# Editing a minibinder against a Flammeovirga DUF3828 protein

The target is a DUF3828 domain-containing protein from Flammeovirga.

Target sequence: MSKIFLSIFISLNIFTIQQPKDTVLEFYDWYINKGGQNILNIIYVEKENGMTGLNLIEIENELTKSGFFTQELITTYIASFANCNEKLTHLKYSDYLKIEDIFDLEELACGVQYPYWIGDSMEDPKVFKAEKMVKLDSTTEHVTIFFPDALLRLNVELKYQNKKWLINSIK

Starting binder sequence: MEDFVKKVKKFFAKYRKEYPNDPEFQKIFYLLKKIFKSMEENPLDDEELKKYKKRLEKILEKKGDEEMVEELKKIFREIDEEE

Structure prediction before any mutation:
């Protein structure tokens, strides 16, 4: 094979059509190894009226900016904190800072979900692989991501939208 | 068990003021919740508890606060000795 053919073949592989598993692997590399978990960290913040809330506007913006997710996932994910965020509007931020008992923090409607799209694992598993791919139709595929160190498997649903495979749910 | 819970609450009260929104401390907090839930729901399941303790140790290696890490390790050593 000539050097020209090898160069063309390498270029084609760089520009190959992104597969659903590539989106999943790129997301988890970003999430685990490139600070994505900290970027997406939901925290308690002071609102303009001095009450407590969650940084959900920032999280929504970061999810959108990342480019990994469907709008449906982003909307659903943010909405899942709505009841918790509403309850926090009745708590002064100064009173939030005075809470010292771990179980009193637990009783806030927003037990901080580090459901982190690495399940219940609080360690950052460095090894992960796309274990199983199931194509449901021309625009929908499921990828099983496996974390051997945690013995964790997650099912990632991807949708094809705007010439890209985007993460639509992680379960 | 009551003594362990009291020690962890005291630990948390001390260090929460230092790290109110620190992402690594929030990971420690969440993992301590999982440990309490596991001990409450499955008090005889040593394998699940060992798994969470191992995960906690790895997070503590990253935190870099040696005094805090040693205090938390001491609390866990004391519960192991009582069982």
């Amino acid at each position: 094979m000539s050097k020209i053919f090898l160069s063309i073949f390498i270029s084609l592989n760089i520009f190959t059509i992104q597969q659903p598993k590539d989106t999943v692997l790129e997301f988890y590399d970003w999430y685990i190894n490139k600070g994505g978990q900290n970027i997406l960290n939901i925290i308690y913040v002071e609102k303009e009226n001095g009450m407590t809330g969650l940084n959900l506007i920032e999280i929504e913006n970061e999810l959108t900016k990342s480019g990994f997710f469907t709008q449906e996932l982003i909307t659903t994910y943010i909405a899942s904190f709505a009841n918790c965020n509403e309850k926090l509007t009745h708590l002064k931020y100064s009173d939030y800072l005075k809470i010292e008992d771990i179980f009193d923090l637990e009783e806030l409607a927003c037990g901080v979900q580090y459901p982190y799209w690495i399940g219940d694992s609080m360690e950052d598993p460095k090894v992960f692989k796309a274990e199983k791919m199931v194509k449901l139709d021309s625009t929908t595929e499921h990828v099983t991501i496996f974390f051997p160190d945690a013995l964790l498997r997650l099912n990632v649903e991807l949708k094809y939208q705007n010439k890209k495979w985007l993460i639509n749910s992680i379960k | 068990m009551e003594d362990f819970v009291k020690k962890v609450k005291k630990f948390f009260a001390k260090y929460r003021k230092e790290y109110p929104n620190d992402p690594e401390f929030q990971k420690i907090f969440y993992l301590l919740k999982k440990i309490f839930k596991s001990m409450e729901e499955n008090p005889l399941d040593d394998e699940e508890l060992k798994k969470y303790k191992k995960r906690l140790e790895k997070i503590l290696e990253k935190k870099g606060d040696e005094e805090m890490v040693e205090e938390l390790k001491k609390i866990f050593r004391e519960i192991d000795e009582e069982e």

Every statement about binding here comes from a prediction, and structures and outcomes alike are computed rather than measured.

## Tyrosine in place of Glu24, methionine in place of Tyr30, isoleucine in place of Lys62

Binder Glu24 and Tyr30 sit in helix 2 and Lys62 in helix 3. The starting design cannot be placed reliably on the target, so their partners are unknown. With these edits applied, predicted binding is about the same. The variant's placement is just as uncertain, and the starting sequence remains the working design.

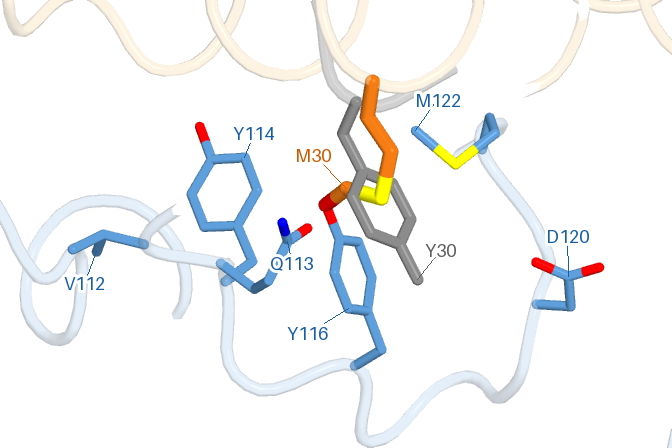
Methionine in place of Tyr30 near target Val112, Tyr114 and Met122, with the old side chain gray, the new one orange and target residues blue. Throughout, dashed lines are the polar contacts of just the one model drawn; the text counts only contacts that most of the models share.

## Valine in place of Arg16, histidine in place of Lys27, asparagine in place of Lys62

These edits take a positive charge from each of the binder's first three helices, again with no known partners. Next to the working design, the variant is predicted to bind worse. There are no trustworthy contacts to explain why, and the edits are dropped.

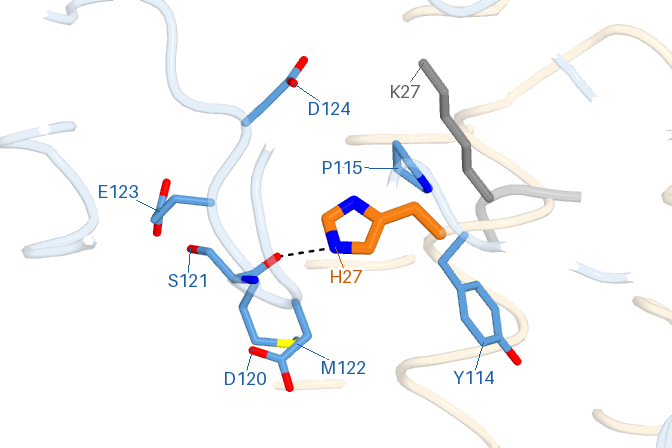
Histidine in place of Lys27, near target Tyr114, Asp120 and Met122.

## Arginine in place of Lys62

This edit keeps the charge of binder Lys62, whose contacts are still undefined. The predicted outcome is essentially no change in affinity. Arg62 forms a salt bridge with target Asp124, but that pairing apparently adds little, and lysine stays.

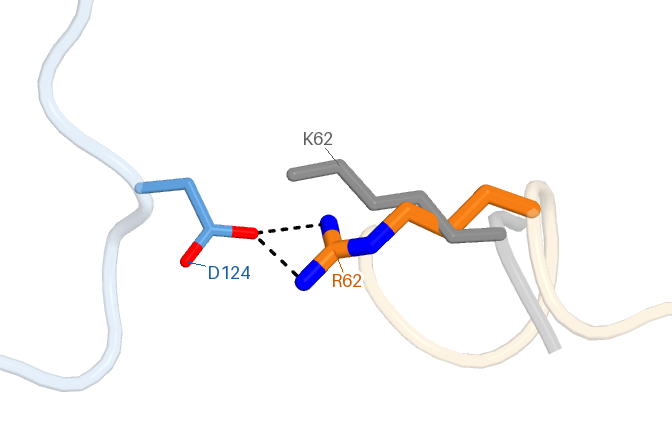
Arginine in place of Lys62, beside target Asp124.

## Asparagine in place of Lys9, lysine in place of Arg16, histidine in place of Pro20

Binder Lys9 and Arg16 lie in helix 1 and Pro20 in the following loop, none with an assignable contact. The variant's predicted affinity increases, and it becomes the working design.

Asn9 hydrogen-bonds to target Asp101 and the backbone of Ile102. Lys16 bonds to the backbone of target Tyr96 and Leu97, while His20 lies against both residues and hydrogen-bonds to Tyr96. These polar links plausibly fix the binder's orientation, though no single edit can take the credit.

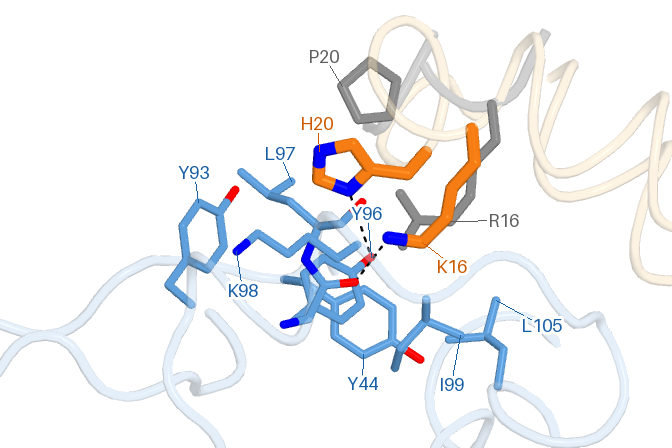
Lysine in place of Arg16 and histidine in place of Pro20, near target Tyr96, Leu97 and Ile99.

## Isoleucine in place of Phe12, leucine in place of Lys33, tyrosine in place of Lys51

In helix 1, binder Phe12 covers target Glu100, Asp101, Ile102 and Leu105. Lys33 in helix 2 touches target Ile102 and pairs with Glu106, while Lys51 in helix 3 has no lasting partner. With these edits applied, binding is expected to be enhanced, and all three are carried forward.

Ile12 meets target Glu100 and Ile102, Leu33 rests on target Ile102 and Glu106, and Tyr51 only grazes target Asp120. Aliphatic packing around Ile102 may outweigh the lost salt bridge, but the edits are not tested separately.

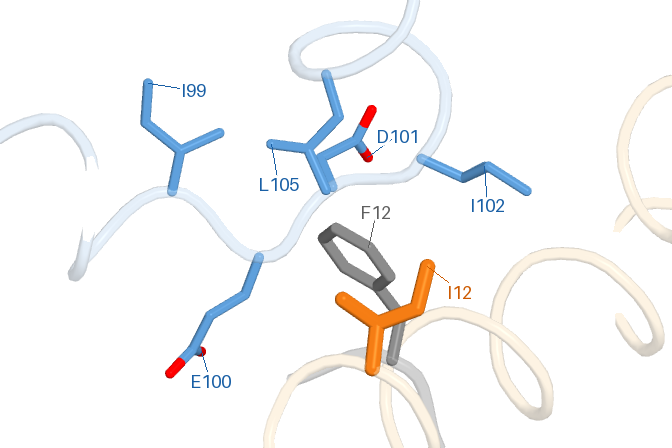
Isoleucine in place of Phe12, near target Glu100, Ile102 and Leu105.

## Leucine in place of Val8, aspartate in place of Lys34, alanine in place of Ile59

Binder Val8 in helix 1 touches target Ile102, and Ile59 in helix 3 touches target Met122. Lys34 in helix 2 makes no consistent contact. Compared with the working design, this variant binds worse in the prediction and is set aside.

None of the new residues holds on to the target, and binder Val5 loses target Phe103. Reduced hydrophobic packing is a likely cause, which a new salt bridge from binder Lys62 to target Asp124 does not offset.

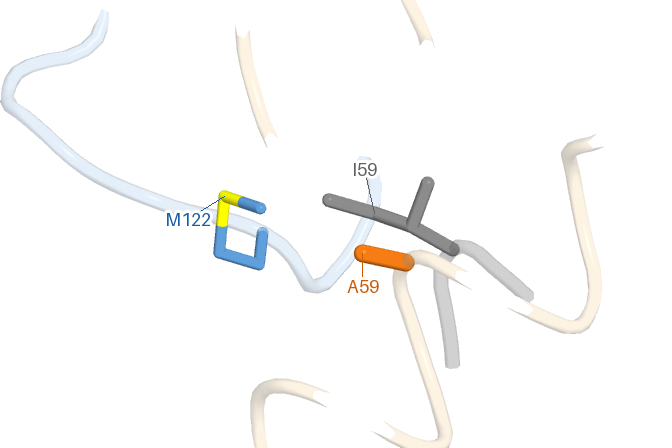
Alanine in place of Ile59, near target Met122.

## Asparagine in place of Gln26, isoleucine in place of Phe76

Binder Gln26 in helix 2 leans on target Gln113, whereas Phe76 in helix 4 has no regular target contact. The prediction is a loss of affinity, so neither edit is kept. The shorter Asn26 merely brushes target Asn41, and Ile76 finds no partner. Lost reach or altered packing within the binder could be responsible.

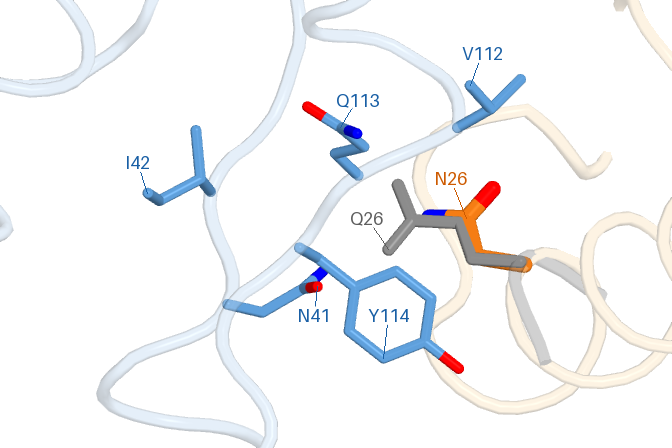
Asparagine in place of Gln26, near target Asn41, Gln113 and Tyr114.

## Phenylalanine in place of Tyr30, valine in place of Leu33

In helix 2, binder Tyr30 lies against target Gln113, Tyr114 and Met122, and Leu33 against target Ile102 and Glu106. The variant's modelled affinity falls sharply, and it is discarded.

The binder shifts on the target. Phe30 touches only target Val112, Val33 retains the leucine's partners, and binder His20 moves from target Tyr96 to Tyr93. Removing the hydroxyl, shortening the aliphatic side chain, or both may unseat helix 2.

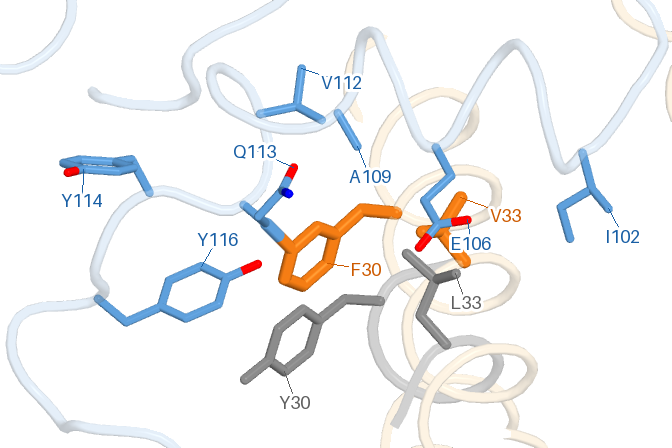
Phenylalanine in place of Tyr30 and valine in place of Leu33, near target Ile102, Glu106, Val112 and Tyr114.

## Phenylalanine in place of Ile12, serine in place of Pro23, leucine in place of Phe29

Binder Ile12 contacts target Glu100 and Ile102. In helix 2, Pro23 just reaches target Asn41, and Phe29 meets target Leu105 and Gln113. With these edits applied, computed binding is roughly maintained, and the working design stands.

Phe12 regains its earlier contacts, Ser23 hydrogen-bonds to target Asn38, and Leu29 settles on target Ile102 and Val112. Binder Lys16, His20 and Gln26 each lose some packing, so gains and losses may cancel.

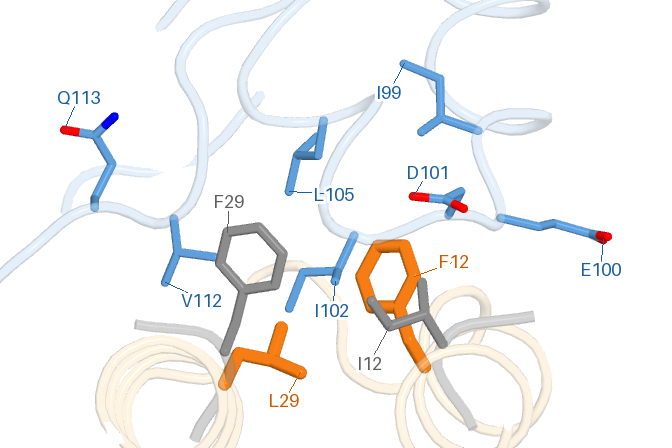
Phenylalanine in place of Ile12 and leucine in place of Phe29, near target Ile102, Leu105 and Val112.

## Lysine in place of Asn21

From the binder's loop, Asn21 hydrogen-bonds through its backbone to target Asn41, lies on target Ile43 and Tyr44, and bonds to the Tyr44 backbone. Next to the working design, the variant is predicted to bind worse, and it is not adopted.

Lys21 only skims target Ile43, and binder His20 again trades target Tyr96 for Tyr93. Losing the loop's hydrogen bonds probably loosens this end of the interface.

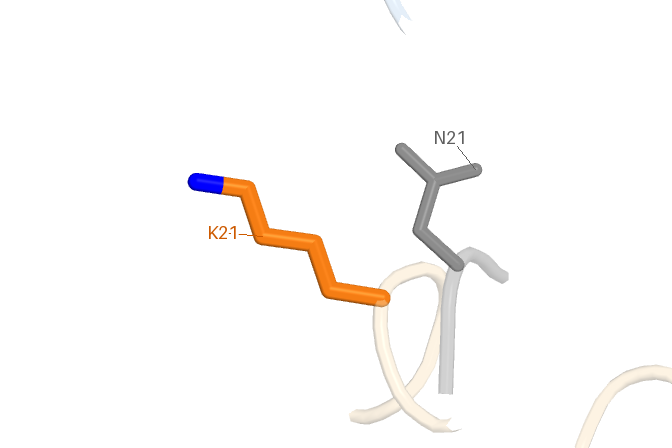
Lysine in place of Asn21, with the old binder laid onto the new pose and no target residue close enough to draw.

## Methionine in place of Ala13, arginine in place of Lys16, tryptophan in place of Phe29

In helix 1, binder Ala13 touches target Glu100, and Lys16 bonds to the backbone of target Tyr96 and Ile99. Binder Phe29 rests on target Leu105 and Gln113. The predicted outcome is a loss of affinity, and the edits are dropped.

Met13 adds target Ile102, Trp29 adds target Ala109, and Arg16 hydrogen-bonds to target Tyr96 and Leu97. However, binder Asn9 loses target Asp101, and Val5 loses target Phe103. The extra bulk may nudge helix 1 out of position.

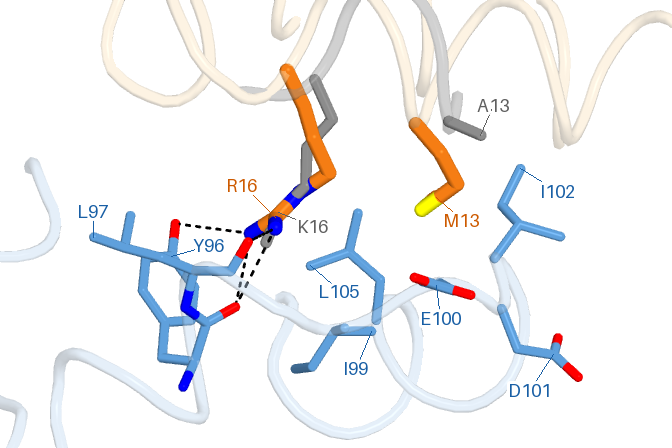
Arginine in place of Lys16 and methionine in place of Ala13, near target Tyr96, Leu97, Glu100 and Ile102.

## Asparagine in place of Gln26, alanine in place of Lys62

Binder Gln26 contacts target Gln113, while Lys62 lightly touches target Glu123 and Asp124. The variant's predicted affinity decreases, leaving the working design unchanged.

Asn26 keeps the Gln113 contact this time, but Ala62 has no partner and binder Lys27 loses target Met122. Removing a positive charge near acidic residues may hurt. Both variants containing Asn26 fare worse, although neither isolates it.

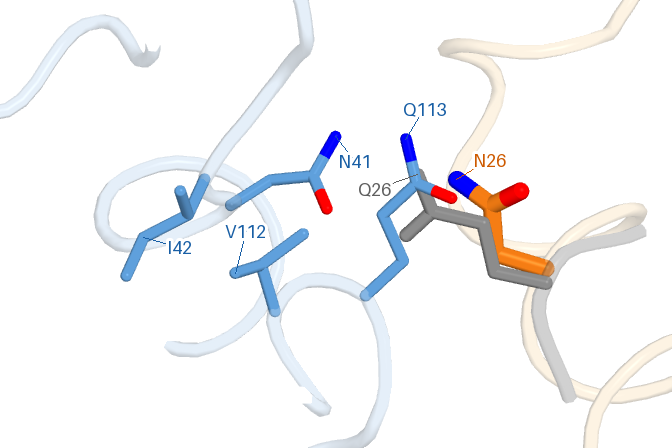
Asparagine in place of Gln26, near target Asn41, Val112 and Gln113.

## Arginine in place of Lys58

Binder Lys58 in helix 3 lies along target Glu123 and forms a salt bridge with it. With arginine there, predicted binding is about the same. Arg58 preserves the bridge, suggesting that either positive side chain serves, and lysine is retained.

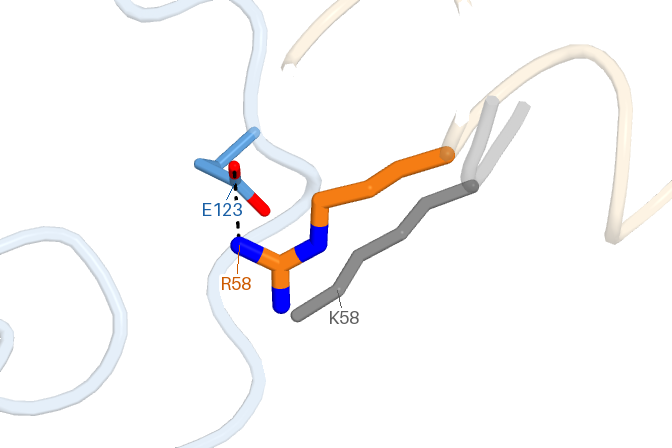
Arginine in place of Lys58, beside target Glu123.

## Lysine in place of Asn21, leucine in place of Pro23

Binder Asn21 ties the loop to target Asn41, Ile43 and Tyr44, while Pro23 hardly reaches Asn41. Against the working design, this variant is predicted to bind better, and both edits are carried forward.

Leu23 spreads over target Gln37, Asn38 and Asn41. Lys21 keeps the backbone hydrogen bond to target Asn41 and the contact with Ile43, but gives up Tyr44. Since Lys21 alone was unfavorable in the same background, the gain points to Leu23, whose larger side chain probably supplies packing that proline cannot.

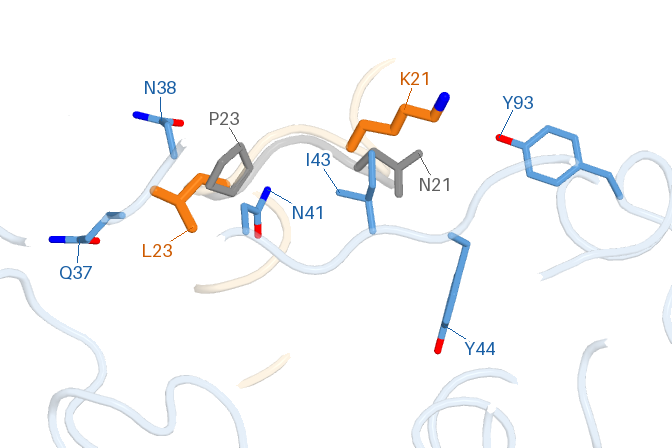
Lysine in place of Asn21 and leucine in place of Pro23, near target Gln37, Asn38, Asn41 and Ile43.

## Isoleucine in place of Phe36

Binder Phe36 in helix 2 sits against target Ile102 and Phe103. The variant's computed affinity increases, and the edit joins the working design.

Ile36 touches the same pair, while binder Lys27 exchanges a hydrogen bond to target Gln37 for packing against target Tyr114. The contacts alone do not explain the gain, but the smaller branched side chain may fit this hydrophobic patch more comfortably.

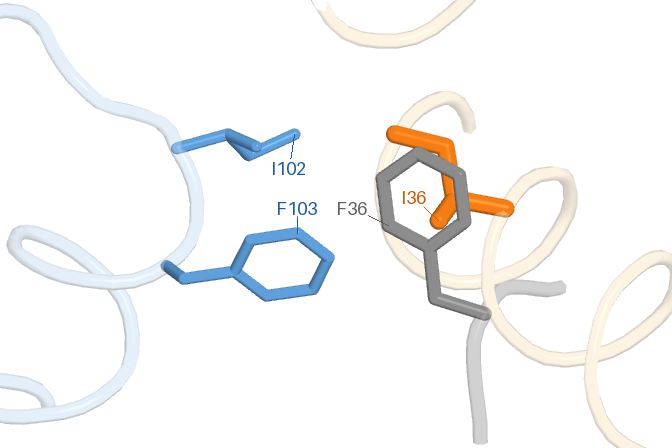
Isoleucine in place of Phe36, beside target Ile102 and Phe103.

## Isoleucine in place of Val8, leucine in place of Asn9, glutamine in place of Leu23

Binder Val8 touches target Ile102, Asn9 hydrogen-bonds to target Asp101 and the Ile102 backbone, and Leu23 covers target Gln37, Asn38 and Asn41. The prediction is a large loss of affinity, and the edits are rejected.

The binder can no longer be placed reliably. Leucine cannot make the side-chain hydrogen bonds of Asn9, which is a plausible cause, but the other edits may contribute.

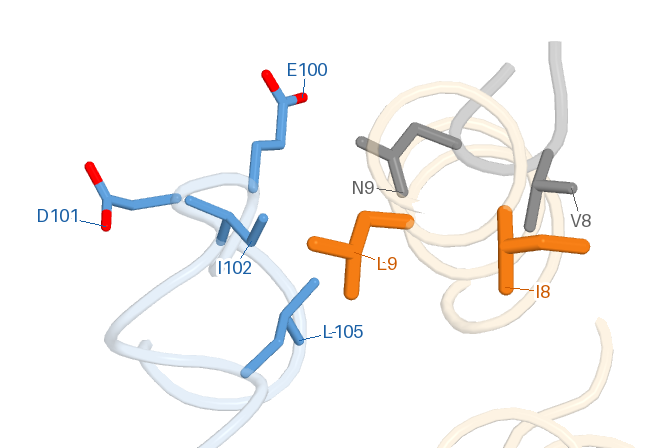
Leucine in place of Asn9 and isoleucine in place of Val8, near target Glu100, Asp101 and Ile102.

## The final design

The best design is the variant that introduces Ile36, which also carries Asn9, Ile12, Lys16, His20, Lys21, Leu23, Leu33 and Tyr51. It is predicted to bind far better than the start, with a confidently modelled interface.

Final sequence: MEDFVKKVNKFIAKYKKEYHKDLEFQKIFYLLLKIIKSMEENPLDDEELKYYKKRLEKILEKKGDEEMVEELKKIFREIDEEE

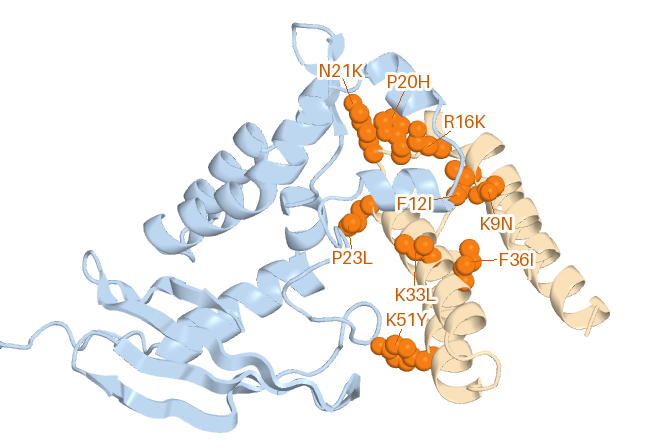
The final complex, with the target pale blue, the binder pale orange and side chains that differ from the start as orange spheres.

## What this target wants from a binder

The predictions favor a hydrophobic cluster around target Ile102, Phe103 and Leu105, built from binder Val5, Val8, Ile12, Phe29, Leu33 and Ile36. Fit appears to matter more than size, most clearly at position 36, where isoleucine outperforms phenylalanine.

Beside that cluster, they favor hydrogen-bonding side chains: binder Asn9 for target Asp101, and Lys16 and His20 for the target segment from Tyr96 to Ile99. In helix 2, leucine at 23 suits target Gln37, Asn38 and Asn41, and tyrosine at 30 covers target Val112 and Tyr114. Binder Lys37 and Arg55 supply positive partners for target Glu106 and Asp120, respectively, while exchanging lysine for arginine at 58 or 62 makes little difference.

The predictions argue against Lys21 without Leu23. They also disfavor the combinations that enlarge binder positions 13, 16 and 29, or that shorten Gln26 or Ile59. The largest predicted losses come with Phe30 plus Val33, and with Ile8, Leu9 and Gln23 together, so these are the combinations most worth avoiding.